# Editing a minibinder against a CDGSH-type zinc finger

The target is the Zn-finger domain of a CDGSH type-containing protein from Actinomycetes.

Target sequence: MTSIITPYEDGPLIVRGDFELRTPEGEPIDAARDTIALCRCGRSADKPFCDGTHKTFRFKAGTGRDHPPARPGDPQDA

Starting binder sequence: SQNPNFDFRGNVRWVRNIVEAMIDVLESQPRPDRRKLRRILRLRRRLYRQIERGQYRRGRRTFNRIIDLVEEILAEQ

Co-folded model of the target and the binder:
Amino acid sequence: MTSIITPYEDGPLIVRGDFELRTPEGEPIDAARDTIALCRCGRSADKPFCDGTHKTFRFKAGTGRDHPPARPGDPQDA
Amino acid sequence: SQNPNFDFRGNVRWVRNIVEAMIDVLESQPRPDRRKLRRILRLRRRLYRQIERGQYRRGRRTFNRIIDLVEEILAEQ
């Protein structure tokens, strides 16, 4: 079973699939669905969830596109 | 999947926030699914009207339809 976390350009982390969201004490954090948006900008008034403040503060962040995985069998040392 | 015990009425601000966050993500995509996105935008208007009128059972169903469509779009990527 797999969880997918996608950082969207200038926006939140979207988490989908099979995961648990918990406080540092281990208590479940309630959500209506198993697709959620987590704050990346640090400014949400409803942390850990995104509330749109990344747009208000014109938050800038990439998607991880610059860190592609190495493909199996690629000649890495040639 | 849906959490049947989620307190929709008590968490309408959270509901609005996640809907807006998901629409923002979809609108920022380089090749958005315009048919599904347009449908989501119509459902958003319906959802917010239902919340304003206290129609929380209907609002919960509309919210879940929105997220179902969002999940379909994200899975296609």

Every structure and effect described here is computed, not measured.

## Met22 to Trp and Leu74 to Asp

Can I order Met22 to Trp with Leu74 to Asp without worrying about losing binding?

No, predicted binding drops sharply. In the starting binder, Met22 in helix 1 rests against target Ile14, Thr35 and Ile36, while Leu74 in helix 3 meets target Arg16. The mutant cannot be placed reliably on the target, so neither edit can be singled out.

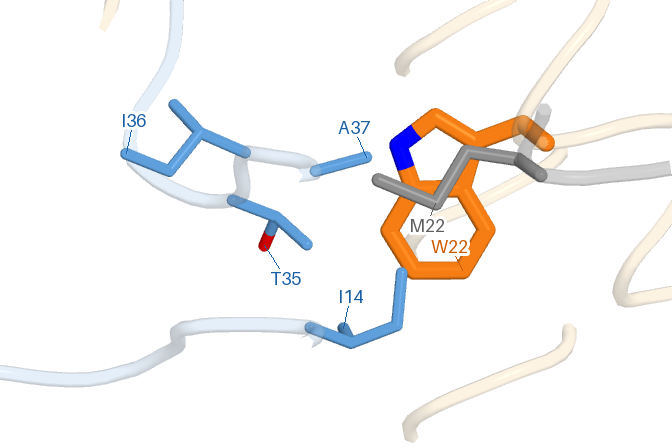
Met22 to Trp near target Ile14, Thr35 and Ile36, with the old side chain gray, the new one orange and target residues blue. The close-ups each come from a single predicted structure, whose polar contacts are dashed; the text counts only contacts that most of the models share.

## Asn17 to His

Does the Asn17 to His mutant show enhanced affinity over the starting design?

No, predicted affinity is diminished. This helix 1 position keeps its contact with target Asp51 and adds a hydrogen bond to target Asp46. The contacts do not explain the loss, though the larger ring may fit awkwardly.

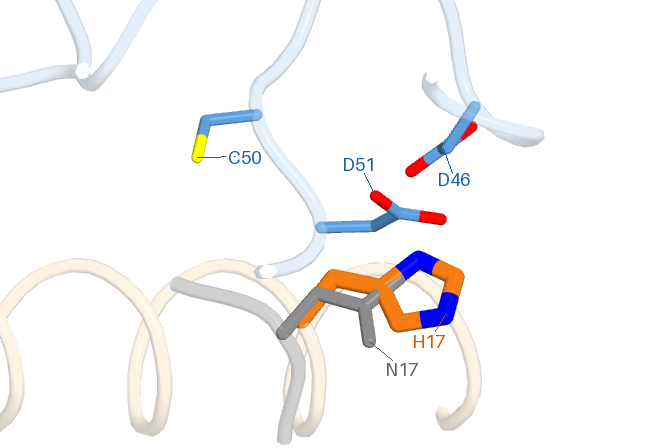
Asn17 to His beside target Asp46, Cys50 and Asp51.

## Trp14 to Tyr and Ile18 to Gln

Up, down or flat: how does Trp14 to Tyr with Ile18 to Gln affect binding?

Far up, in the prediction. In helix 1, Tyr14 keeps tryptophan's packing against target Ala31 and Phe49 and adds a hydrogen bond to the target backbone at Ala32. Ile18 only grazes the target strand, whereas Gln18 lies against its Ala37 and hydrogen bonds to the backbone there. Binder Met22 also reaches that alanine.

Satisfying exposed backbone groups plausibly explains the gain, though each edit's share is unknown. Both are carried forward.

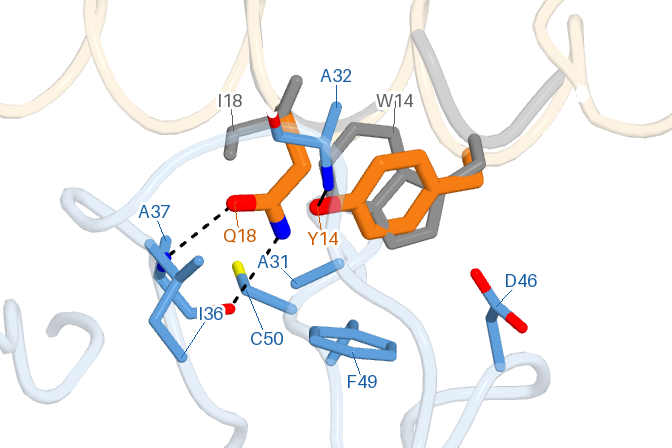
Trp14 to Tyr and Ile18 to Gln among target Ala31, Ala32, Ala37 and Phe49.

## Tyr14 to Arg

If Tyr14 to Arg goes into the binder, is the complex more or less stable?

About equally stable, as modelled. Arginine still touches target Phe49, and trades tyrosine's contacts with target Ala31 and Ala32 for a hydrogen bond to the Asp30 backbone and a salt bridge with Asp46. The exchange appears even, and Tyr14 stays.

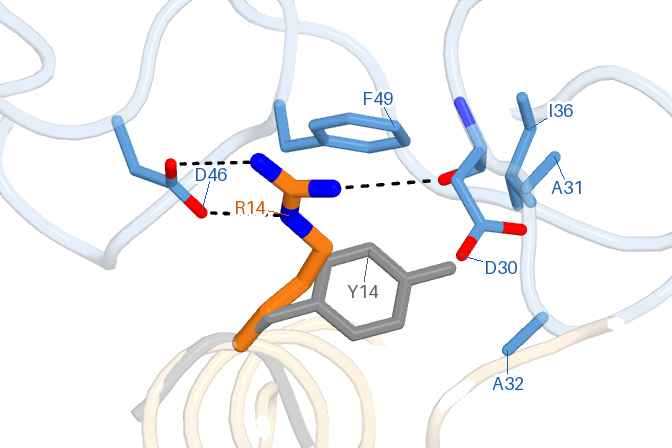
Tyr14 to Arg near target Asp30, Ala32, Asp46 and Phe49.

## Asn3 to Trp and Gln18 to Val

Is it safe to order Asn3 to Trp with Gln18 to Val?

No, binding is expected to fall steeply. In the binder's opening loop, Trp3 spreads over target Phe19 and Asp30 through Asp34 and bonds to the Ile29 backbone, but gives up asparagine's hydrogen bonds to target Ala31 and Ala32. Val18 has no amide to bond with target Ala37 and makes no lasting contact. Broader packing apparently cannot offset these combined losses.

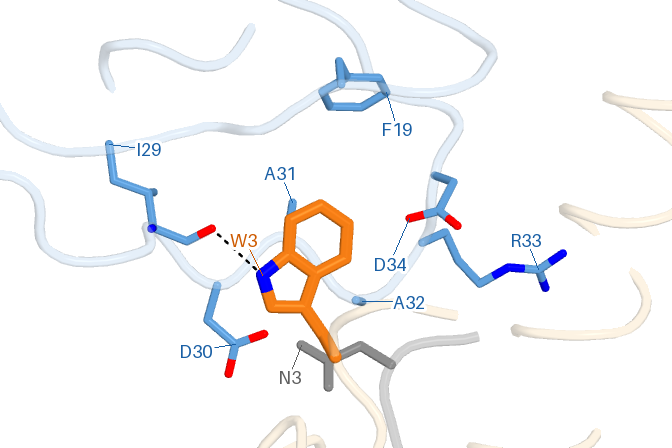
Asn3 to Trp beside target Phe19 and Ile29 through Asp34.

## Asn64 to Ile and Asp68 to Glu

Does Asn64 to Ile with Asp68 to Glu enhance affinity over the best design so far?

No, computed affinity is greatly diminished. From helix 3, Asn64 hydrogen bonds to target Arg33 and Asp68 forms a salt bridge with it. Ile64 offers only packing, and the longer Glu68 hardly reaches the arginine. This suggests that the placement of polar groups matters as well as their charge.

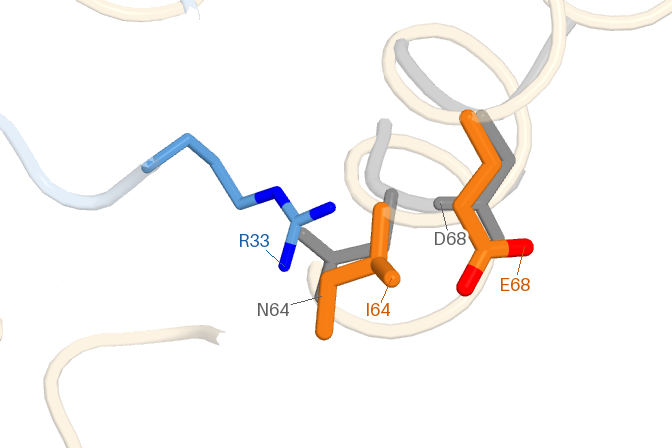
Asn64 to Ile and Asp68 to Glu around target Arg33.

## Asn17 to Gly and Ser28 to Lys

Does binding go up, go down or stay flat with Asn17 to Gly and Ser28 to Lys?

Flat, by prediction. Gly17 loses most of the contact with target Asp51, while Lys28, further along helix 1, only brushes target Glu9, Asp10 and His54. New contacts from binder Arg13 to target Asp46 and binder Gln18 to target Cys50 may compensate. Neither edit is kept.

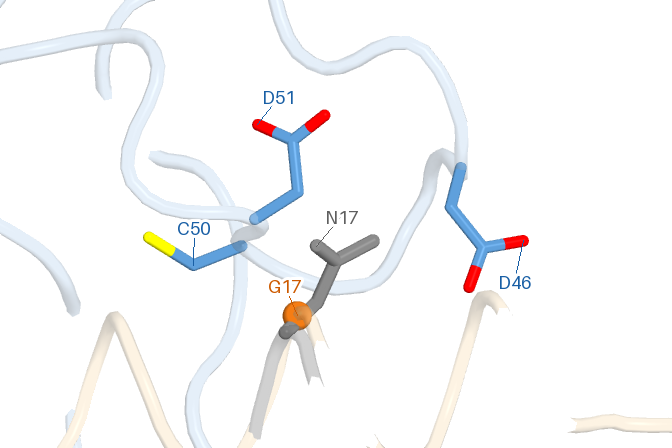
Asn17 to Gly near target Asp46, Cys50 and Asp51.

## Phe6 to Leu and Ala21 to Ile

Do Phe6 to Leu and Ala21 to Ile make the complex more or less stable?

Less stable, as computed. Ile21 in helix 1 extends alanine's contact with target Cys50 to Ala37 and Asp51. In the opening loop, however, Leu6 loses target Ala31, and binder Ser1 and Asn3 lose hydrogen bonds. A loosened loop may outweigh the added packing, and either edit could cause that.

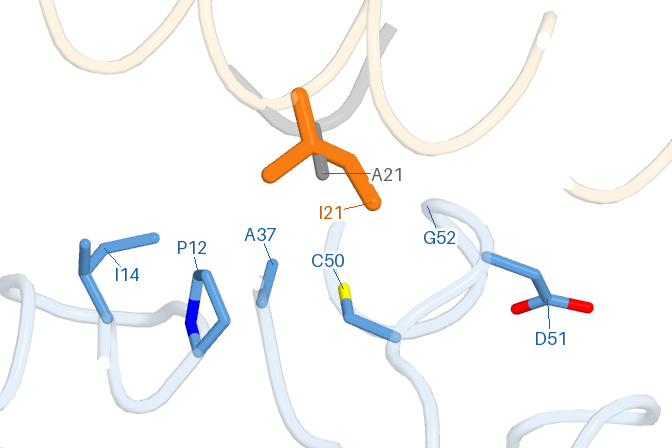
Ala21 to Ile among target Ala37, Cys50 and Asp51.

## Asp24 to Tyr

Can I make Asp24 to Tyr without sacrificing binding?

Yes, binding is predicted to hold steady. Asp24 in helix 1 hydrogen bonds to target His54 and pairs with the charge of Lys55. Tyrosine instead lies against both, plus target Gly11 and Pro12, and bonds to the target backbone at Glu9 and Asp10. The wider footprint seems only to replace what is lost, so Asp24 remains.

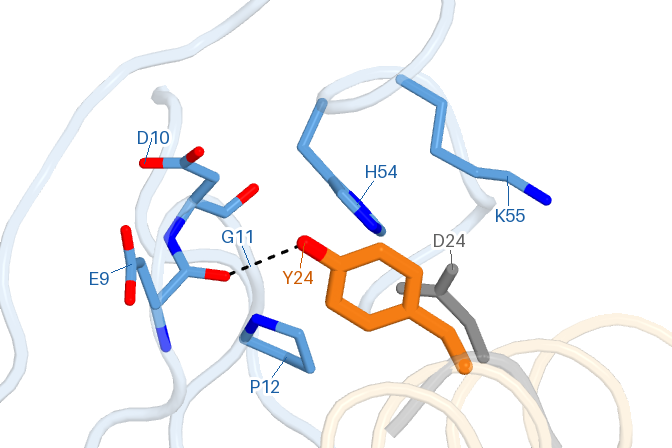
Asp24 to Tyr near target Glu9, Asp10, His54 and Lys55.

## Asn17 to Gly

Does Asn17 to Gly alone enhance affinity?

No, modelled affinity is comparable. Contact with target Asp51 again fades, while binder Arg13 meets target Asp46 and binder Gln18 bonds to the target's Cys50 backbone. This implies that Lys28 adds little to the earlier double mutant. Asn17 is retained.

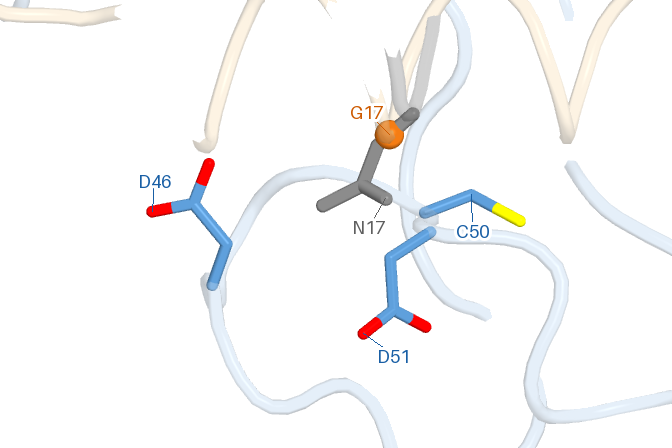
Asn17 to Gly beside target Asp46, Cys50 and Asp51.

## Ile67 to Phe

Up, down or flat: where does Ile67 to Phe send binding?

Up, according to the prediction. Ile67 in helix 3 touches only target Arg33, whereas phenylalanine also reaches target Thr35. A flat aromatic ring suits arginine's planar, positive group, which may explain the gain even though binder Asp24 loses its bond to target His54. Phe67 is carried forward.

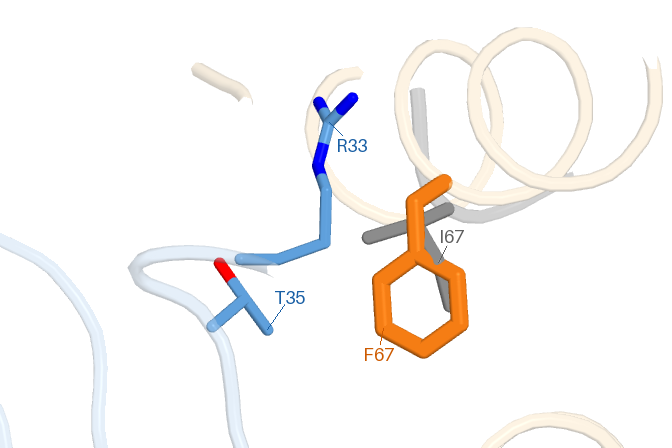
Ile67 to Phe beside target Arg33 and Thr35.

## Glu71 to Gly

With Glu71 to Gly, is the complex more or less stable?

Less stable, in the model. Glu71 in helix 3 forms a salt bridge with target Arg33 and a hydrogen bond with Thr35. Glycine makes neither and may also weaken the helix. Those costs seem to exceed any relief from removing a negative charge near target Asp34.

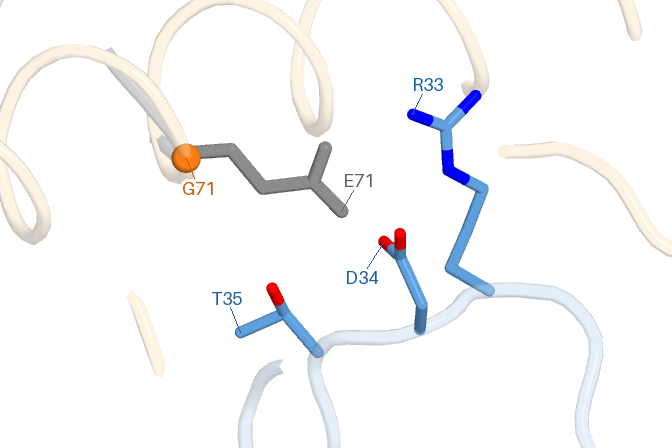
Glu71 to Gly near target Arg33, Asp34 and Thr35.

## Glu71 to Lys and Leu74 to Pro

Can I order Glu71 to Lys with Leu74 to Pro and expect to keep binding?

No, a large drop is predicted. Lys71 pairs with target Asp34 but puts a positive charge beside Arg33 and loses Thr35. Pro74 has little of leucine's contact with target Arg16, which now bonds to the binder backbone at Val70 and Ile73. Charge repulsion and a proline distorting helix 3 could both contribute.

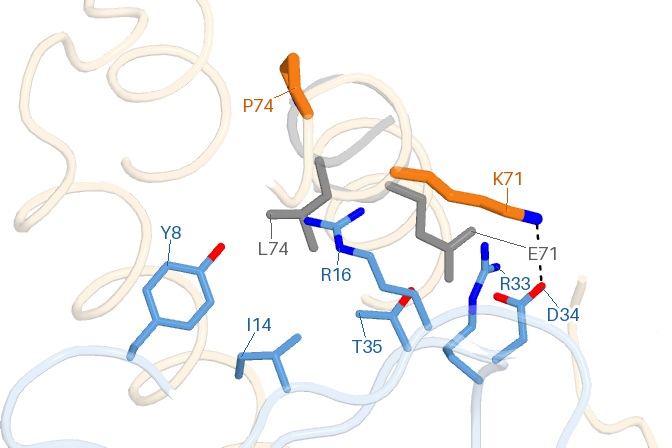
Glu71 to Lys and Leu74 to Pro near target Arg16, Arg33, Asp34 and Thr35.

## Ser1 to Asn and Phe6 to Tyr

Is affinity enhanced by Ser1 to Asn with Phe6 to Tyr?

No, it is predicted to diminish. Tyr6 covers target Asp30, Ala31 and Ala32 just as phenylalanine does. Asn1 gains a bond from its backbone to target Arg33 but loses some of serine's hydrogen bonding to target Asp34. That points toward position 1, although no mutant separates the edits.

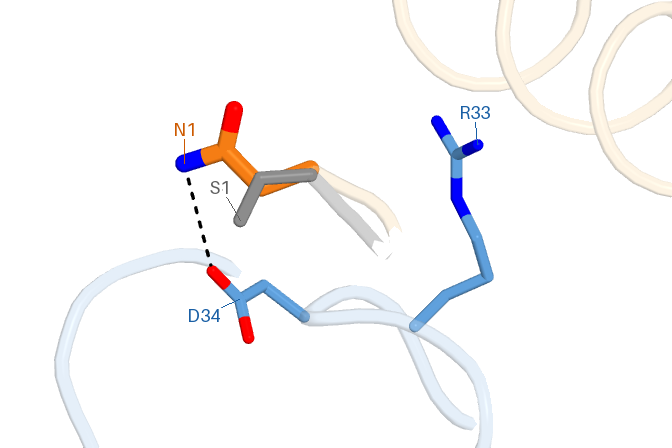
Ser1 to Asn beside target Arg33 and Asp34.

## Gln29 to Ile and Phe63 to Met

Is binding up, down or flat after Gln29 to Ile and Phe63 to Met?

Up, as modelled. In the loop after helix 1, Ile29 settles against target Tyr8, which glutamine only skims. Met63 in helix 3 keeps target Ala32 but leaves Arg33. Binder Gln18 gains a bond to the target's Cys50 backbone, while binder Phe67 loses target Thr35. Nonpolar cover for the tyrosine ring is a plausible benefit, but the credit belongs to the pair, and both are kept.

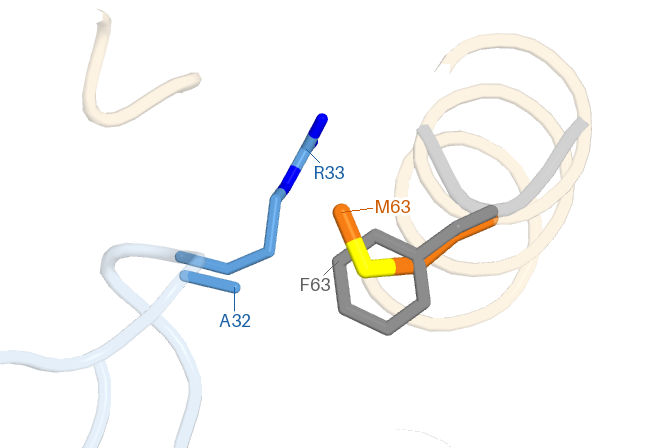
Phe63 to Met beside target Ala32 and Arg33.

## Ser28 to Gly

Does Ser28 to Gly leave the complex more or less stable?

Less stable, by prediction. Ser28 has only a glancing contact with target Tyr8, so losing it explains little. Glycine may loosen the end of helix 1 next to binder Ile29.

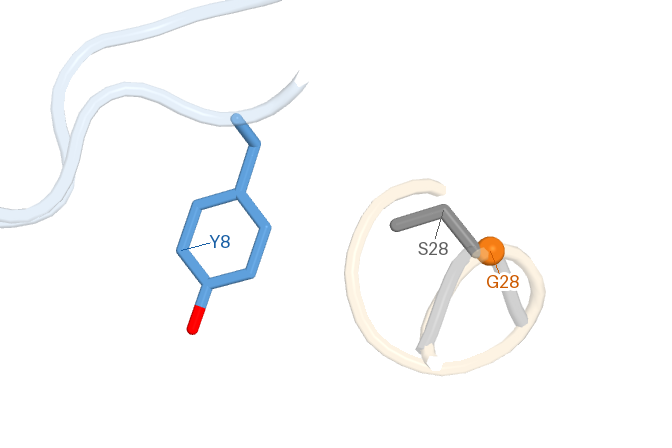
Ser28 to Gly near target Tyr8.

## Val25 to Lys

Can I order Val25 to Lys without putting binding at risk?

No, computed binding is far weaker. Val25 in helix 1 nestles among target Tyr8, Pro12 and Ile14, and lysine keeps only Ile14. A long, charged side chain probably suits this nonpolar patch poorly, despite contacts regained by binder Phe67 and Leu74.

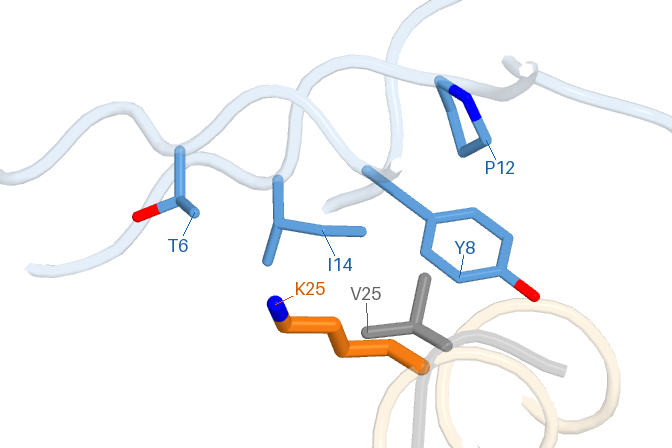
Val25 to Lys among target Tyr8, Pro12 and Ile14.

## The best design and what the target favors

The best design combines Trp14 to Tyr, Ile18 to Gln, Gln29 to Ile, Phe63 to Met and Ile67 to Phe. It has a confidently modelled interface and is predicted to bind far better than the start.

Its sequence: SQNPNFDFRGNVRYVRNQVEAMIDVLESIPRPDRRKLRRILRLRRRLYRQIERGQYRRGRRTMNRIFDLVEEILAEQ

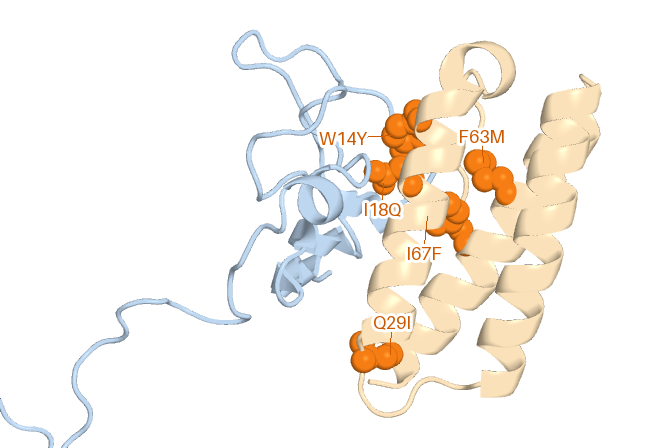
The final complex, with the target pale blue, the binder pale orange and side chains that differ from the start as orange spheres.

The predictions favor nonpolar binder residues, Met22, Val25 and Ile29, over the patch around target Tyr8, Pro12 and Ile14. Nearby they favor hydrogen bond donors for exposed target backbone: Gln at binder position 18, and Tyr or Arg at 14. Target Arg33 is best served by aromatic Phe67 together with polar Asn64 and acidic Asp68 and Glu71. The favored designs also keep binder Ser1, Asn3 and Phe6 along the target's Ala31 to Asp34 loop, and Leu74 against target Arg16.

Binder position 17 tolerates Gly and position 24 tolerates Tyr. The predictions disfavor Lys25, His17 and glycine at 28 or 71. Paired edits also suggest avoiding extra bulk at 22, Asp or Pro at 74, and trading well-placed hydrogen bonds for packing alone.